Changing an antibody Fv against ThiS

The target is the thiamine biosynthesis protein ThiS from Erwiniaceae.

Target sequence: MKIELNGIAIETEARTLAELLVEQHIDAGCVASAVNGEFVPRERYSSEPLVAGCRLEVLSPMQGG

Starting Fv, numbered sequentially along each chain: VH: QVQLVQSGAEVKKPGSSVKVSCKASGYTFTFSLNHWVRQAPGQGLEWIGWILFGDGRTEYNEKFKGKATITADESTNTAYMELSSLRSEDTAVYYCARHGFEPGSIYWGQGTLVTVSS VL: DIQMTQSPSTLSASVGDRVTITCRSSQSINPNNGHYNYEWYQQKPGKAPKLLIYKISNLQSGVPARFSGSGSGTEFTLTISSLQPDDFATYYCFQARLSGATFGQGTKVEVK

Structure prediction before any mutation:
Amino acid sequence: MKIELNGIAIETEARTLAELLVEQHIDAGCVASAVNGEFVPRERYSSEPLVAGCRLEVLSPMQGG
Amino acid sequence: QVQLVQSGAEVKKPGSSVKVSCKASGYTFTFSLNHWVRQAPGQGLEWIGWILFGDGRTEYNEKFKGKATITADESTNTAYMELSSLRSEDTAVYYCARHGFEPGSIYWGQGTLVTVSS
Amino acid sequence: DIQMTQSPSTLSASVGDRVTITCRSSQSINPNNGHYNYEWYQQKPGKAPKLLIYKISNLQSGVPARFSGSGSGTEFTLTISSLQPDDFATYYCFQARLSGATFGQGTKVEVK
Repeated sequence: MKIELNGIAIETEARTLAELLVEQHIDAGCVASAVNGEFVPRERYSSEPLVAGCRLEVLSPMQGG
Repeated sequence: QVQLVQSGAEVKKPGSSVKVSCKASGYTFTFSLNHWVRQAPGQGLEWIGWILFGDGRTEYNEKFKGKATITADESTNTAYMELSSLRSEDTAVYYCARHGFEPGSIYWGQGTLVTVSS
Repeated sequence: DIQMTQSPSTLSASVGDRVTITCRSSQSINPNNGHYNYEWYQQKPGKAPKLLIYKISNLQSGVPARFSGSGSGTEFTLTISSLQPDDFATYYCFQARLSGATFGQGTKVEVK
């Protein structure tokens, strides 16, 4: 499935936002996320579906894990 | 410190089932993969499958589909693997392993010997 | 599933030798293409595997600098620059993505 992550096209096997964060080695507790410009609260990461062509923005003030 | 402790050794008869547990203690990660791996005597490592804590998604090695069932109890930070229809070739040490969110962050259980004999 | 084929299956070596173990994948492994890890493990009899290398070339903390990893595409290597007595063991490559994971069949490094 092809998506855009922070302006960069990537191919992913993730079905949800939570799975994408695992795939990308991102701590879900340290980020804010939006799908197609709409904020997603952390409580929804495991249920928020990803669809082909979506724009995902993941913002972290953290510099590594 | 993170530590994975597995349930004790089992001796089973052919045709029965076994459920191995893997309890993590110490630091808890938001959304982490728990792997199950087996090693038959004198053989290499075989990946069985994983479960994602927090999501509940599982993936299996094709060889183990219908044979292994991986579950988790997030409230106790415990993963389980059940093997059905046991055969002598299922005799092996079964390991659990949990990746943290960082690539080099991995923790292994001590292994559980399952012996299947008449 | 991605298949991982290690070579050689057994390697006889002496202390001080340079040892190279190769792992070939059935599909190209690209870190930007849904692969979340590519690892090398050391295992001694009766022990759980020990992580040596993660993400192809990163040395795990506490692992001696004589171990290194490299590769891209379908071919990846583990190198021991000067074999030590503690390095006689079995080595496995491992790849993981969300759709599944695979170990190579292993390489036993033994005393010549």

All structures and binding outcomes here are predictions, with no affinity measurements behind them.

The first design, VL G34R/S99R, underperforms the starting Fv by a wide margin in silico. Originally, VL G34 forms a backbone hydrogen bond with target E11, and VL S99 hydrogen-bonds to target E13, including through the backbone. The variant cannot be placed reliably on the target. Arginine might seem to suit these glutamates, but its bulk may disrupt a close fit made by small residues. The starting Fv remains the reference.

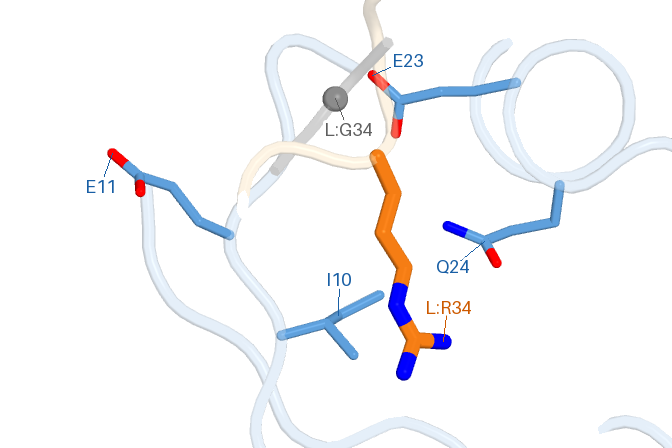
VL G34R near target I10, E11, E23 and Q24, with the old side chain gray, the new one orange and target residues blue. Dashes in these pictures mark polar contacts in a single prediction; the text follows the consensus of the predictions, so the two can differ.

With VH F31Y and VL N32L, predicted affinity falls sharply. In the reference, VH F31 rests against target A18, A28, Y45 and S46, while VL N32 only grazes target I10 and E11. The variant has no dependable binding geometry. An added hydroxyl could be hard to accommodate in the largely nonpolar surroundings of F31, though the leucine may also contribute.

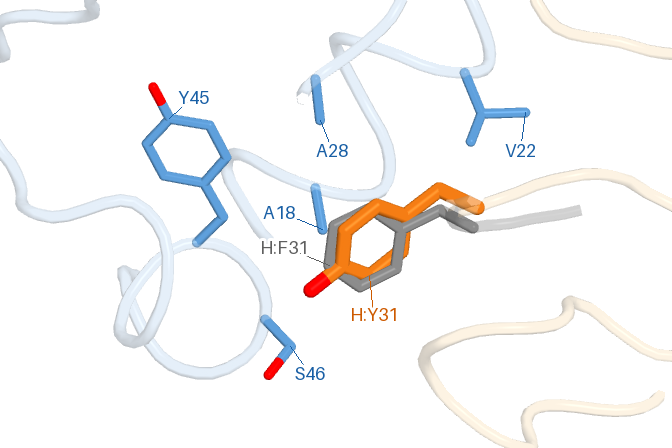
VH F31Y with target A18, V22, A28, Y45 and S46.

VH H99Q is predicted to bind much worse. The histidine has no consistent contact with the target, yet replacing it leaves the binding arrangement uncertain. The contacts do not explain this, although the ring may help shape CDR-H3.

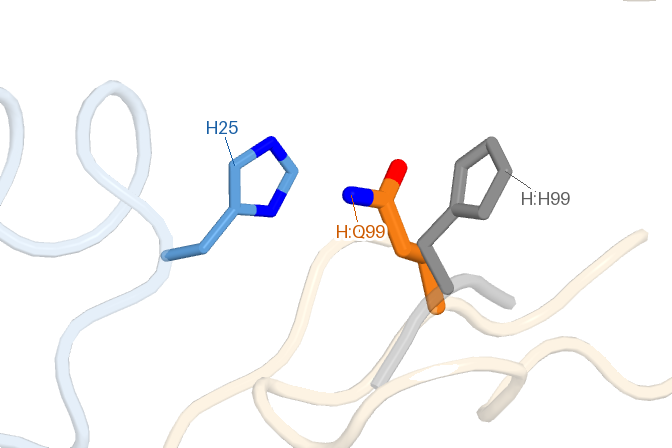
VH H99Q overlaid on the reference pose, near target H25.

Next comes VL R97M/L98I, which greatly underperforms in silico. VL R97 forms a salt bridge with target E13. VL L98 hydrogen-bonds to E13 through its backbone and lies against target E13, A14, E19 and E23. No convincing complex emerges after the changes. Methionine cannot form the salt bridge, and isoleucine branches closer to the backbone than leucine, so either could unsettle CDR-L3.

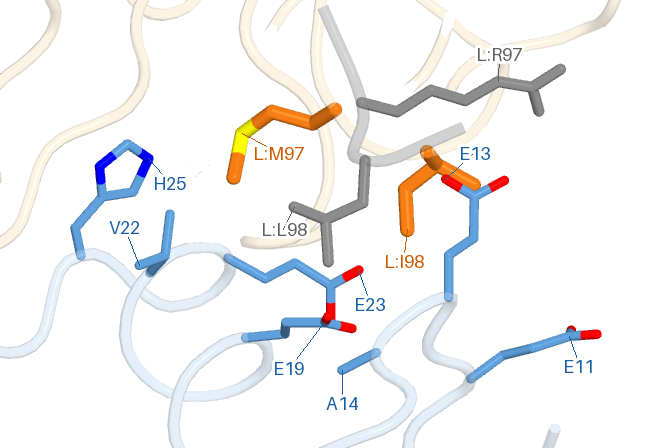
VL R97M/L98I overlaid on the reference pose, with target E11, E13, A14, E19, V22, E23 and H25.

For VH R57E/F101Q, predicted affinity drops steeply. VH R57 makes a salt bridge with target E19, hydrogen-bonds to the backbone of target E13 and lies along target R15, despite their shared charge. VH F101 touches target D27. The variant's placement is unresolved. Turning an attraction to E19 into a repulsion is a plausible cause, but it cannot be separated from the loss of the phenyl ring.

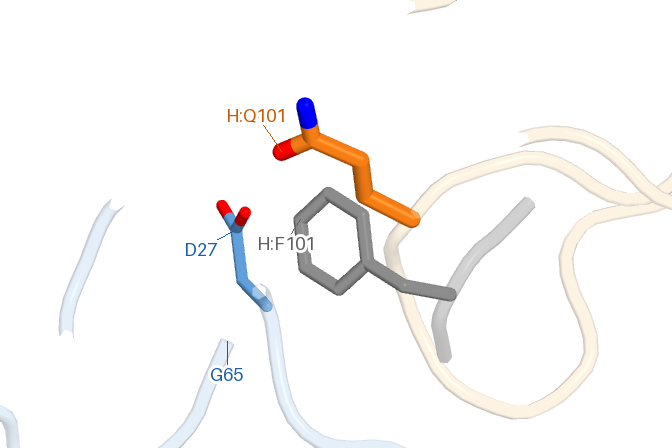
VH F101Q overlaid on the reference pose, with target D27 and G65.

VH S105L with VL P31L is predicted to bind better. Neither position holds a steady target contact before or after. Elsewhere, VL H35 gains contact with target E13 and E23, VH D55 loses its hydrogen bond to target T16 and its packing against E19, and VH R57 loses its hydrogen bond to the E13 backbone. The benefit seems indirect, perhaps through altered loop shape, since removing a proline frees the backbone. Neither change can be credited alone, and both enter the new reference.

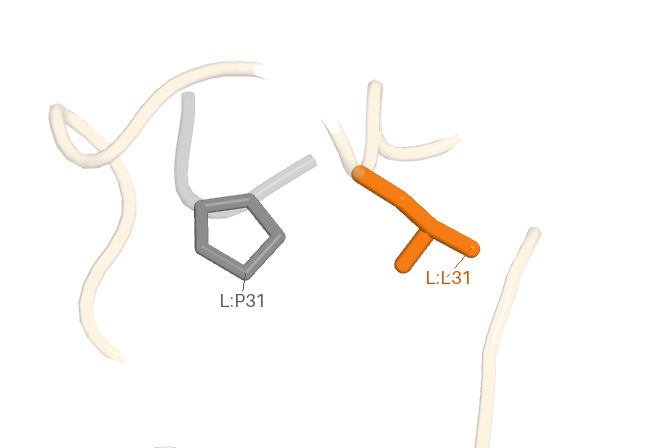
VL P31L, with the old binder overlaid on the new pose and no target residue close enough to draw.

VH L33M/R57Y underperforms this reference heavily in silico. VH L33 makes a hydrophobic contact with target V22, and VH R57 still pairs with target E19. The variant finds no trustworthy position on the target. Tyrosine cannot replace the positive charge, and the more flexible methionine may fit V22 less well. The reference stands.

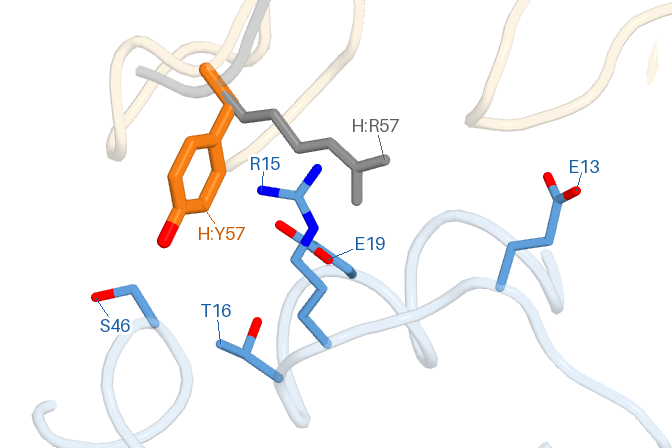
VH R57Y overlaid on the reference pose, with target E13, R15, T16, E19 and S46.

With VH D55T, predicted affinity rises. The aspartate sits close to target E19, putting negative charges side by side, whereas the neutral threonine settles against target S46. VH Y27 also gains a hydrogen bond to target D27, and VH F29 comes into contact with that residue. Relief of repulsion is a likely reason for the gain, perhaps helped by the new contacts. This design becomes the reference.

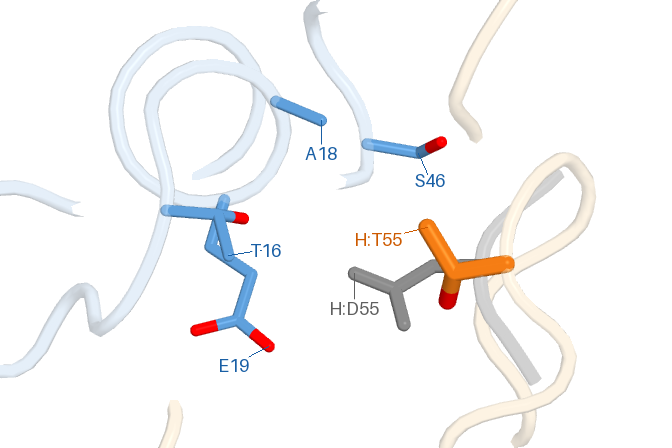
VH D55T with target T16, A18, E19 and S46.

Combining VH T55I with VL L98E gives a design predicted to bind far worse. In the reference, VH T55 meets target S46, and VL L98 lies among target E13, A14, E19 and E23. The variant yields no reliable complex. A glutamate among these acidic residues would probably be repelled, while the effect of the bulkier, nonpolar isoleucine remains unknown.

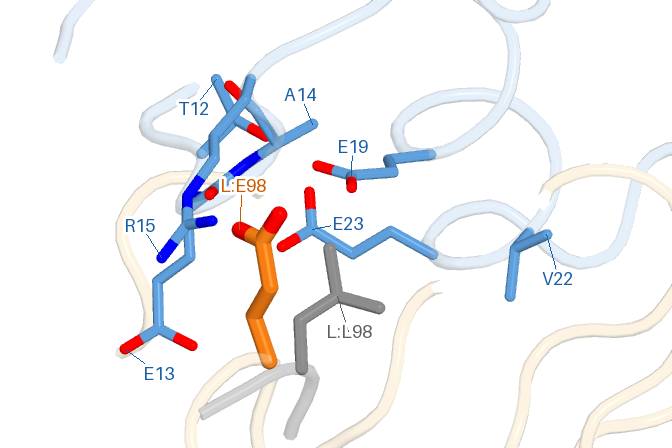
VL L98E overlaid on the reference pose, with target T12, E13, A14, R15, E19, V22 and E23.

VH F101I leaves predicted affinity about level. In the current reference the phenylalanine only brushes target H25, and isoleucine does the same, suggesting that the ring is dispensable here. VH Y27 and F29 lose their contacts with target D27, and VH L52 loses its contact with target V22, without a clear penalty. The reference keeps F101.

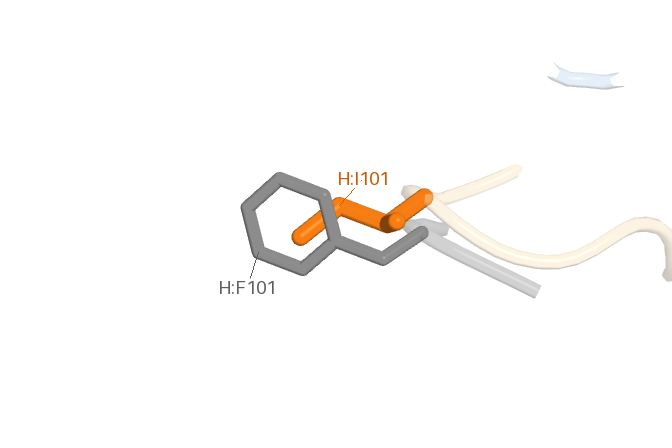
VH F101I, with no target residue close enough to draw.

VH F31H markedly underperforms in silico. Phenylalanine reaches target A18, A28, Y45 and S46, but histidine retains only A18. New contacts from VH L52 to target E19 and from VH F101 to target D27 do not compensate. The peripheral contacts lost with F101I disappear here too, but they cost little there, which points to position 31 itself. A smaller, more polar ring apparently suits this patch poorly, and the earlier tyrosine result is consistent with a preference for a nonpolar one.

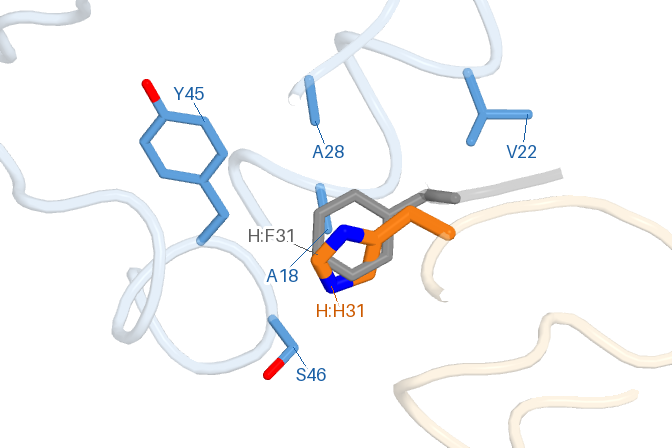
VH F31H with target A18, V22, A28, Y45 and S46.

Predicted affinity falls a long way with VH L52V/G54A. VH L52 leans on target V22, a contact the shorter valine does not maintain. Position 54 only skims target S46 as either glycine or alanine. Since the V22 contact also vanishes with F101I, its loss may not be the whole explanation. Valine's branching or the removal of a flexible glycine could distort CDR-H2.

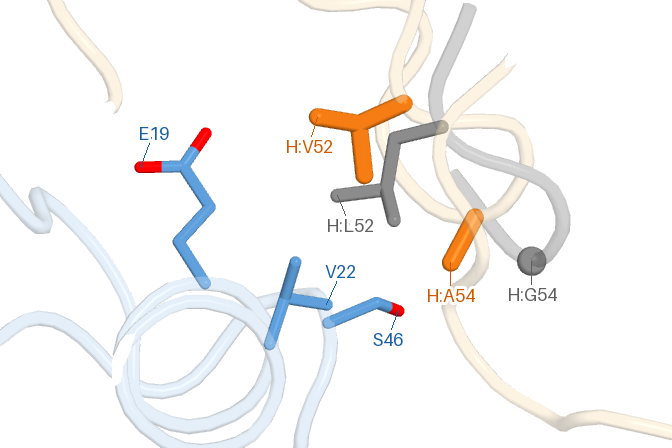
VH L52V/G54A with target E19, V22 and S46.

VH L33I/R57K is predicted to bind considerably worse. Isoleucine still touches target V22, and lysine keeps the salt bridge to target E19 but no longer lies along target R15. VH L52 gains contact with E19, while VH Y27 loses its hydrogen bond to target D27 and VL H35 loses both its packing and its hydrogen bond at target E11. Preserving charge and hydrophobicity is not enough here. The shape of arginine's flat guanidinium group, of leucine, or of both may matter.

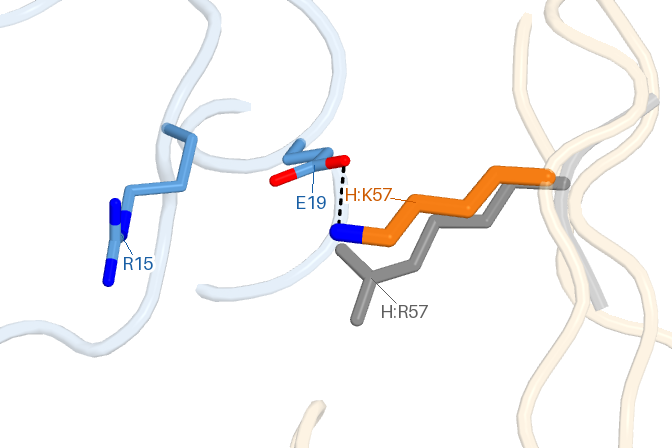
VH R57K with target R15 and E19.

The design carrying VH T55D and VL R97S underperforms badly in silico. It replaces the threonine that touches target S46 and the arginine that pairs with target E13, and its binding geometry is undetermined. Aspartate probably restores the repulsion with target E19, but earlier references tolerate it, so the missing salt bridge may add substantially to the loss.

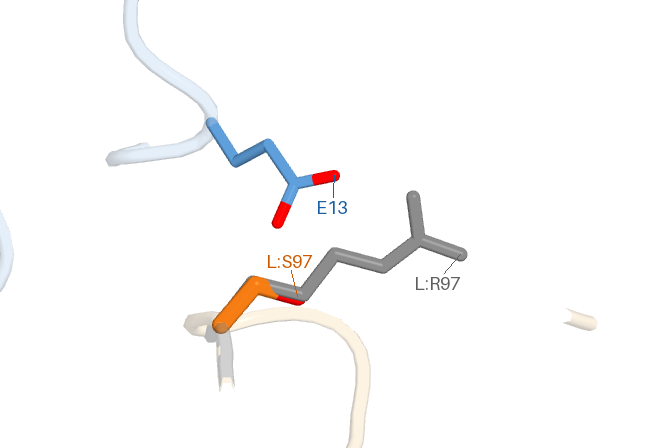
VL R97S overlaid on the reference pose, with target E13.

With VH R57V, predicted affinity falls far below that of the reference. A short, uncharged valine can neither form arginine's salt bridge to target E19 nor easily reach along target R15, and the variant has no credible placement. This change isolates position 57. Together with the designs containing glutamate, tyrosine and lysine there, it suggests a need for both positive charge and arginine's shape, although the case against lysine is less certain.

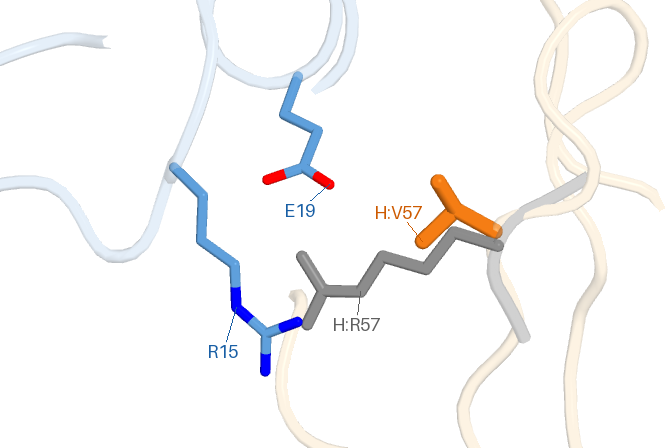
VH R57V overlaid on the reference pose, with target R15 and E19.

The best design overall carries VH D55T/S105L and VL P31L. It is predicted to bind far better than the starting Fv, with moderate confidence in the modelled interface.

Final Fv: VH: QVQLVQSGAEVKKPGSSVKVSCKASGYTFTFSLNHWVRQAPGQGLEWIGWILFGTGRTEYNEKFKGKATITADESTNTAYMELSSLRSEDTAVYYCARHGFEPGLIYWGQGTLVTVSS VL: DIQMTQSPSTLSASVGDRVTITCRSSQSINLNNGHYNYEWYQQKPGKAPKLLIYKISNLQSGVPARFSGSGSGTEFTLTISSLQPDDFATYYCFQARLSGATFGQGTKVEVK

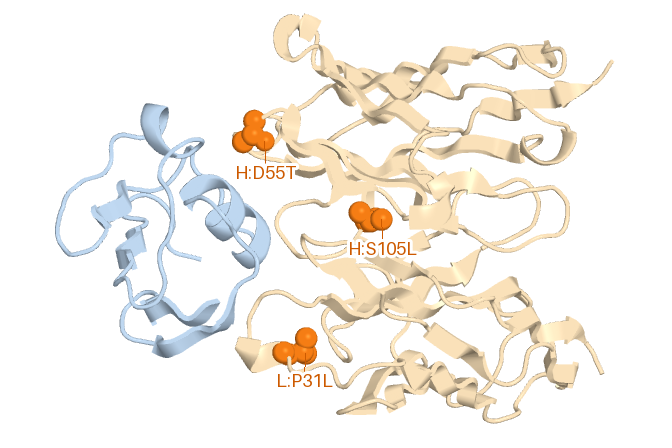
The final complex, with the target pale blue, the binder pale orange and side chains that differ from the start shown as orange spheres.

The predictions favor a binder that meets this target's glutamates with well-placed arginines: VH R57 at target E19 and VL R97 at target E13. Beside R97, they favor keeping the nonpolar VL L98 and the small, hydrogen-bonding VL S99, with VL H35 contacting target E11, E13 and E23. They also favor phenylalanine at VH 31 against target A18, A28, Y45 and S46, leucines at VH 33 and 52 against target V22, and a neutral threonine at VH 55. The evidence is most direct for VH 31, 55 and 57, since the other contact positions named here change only in pairs or not at all.

Away from direct contact, the predictions support keeping VH H99 and the pair of leucines at VH 105 and VL 31, while VH 101 tolerates isoleucine. They argue against acidic side chains near the target's glutamates, polar rings at VH 31, bulky replacements for the small residues at VL 34 and 99 together, and assuming that a chemically similar side chain will fit equally well.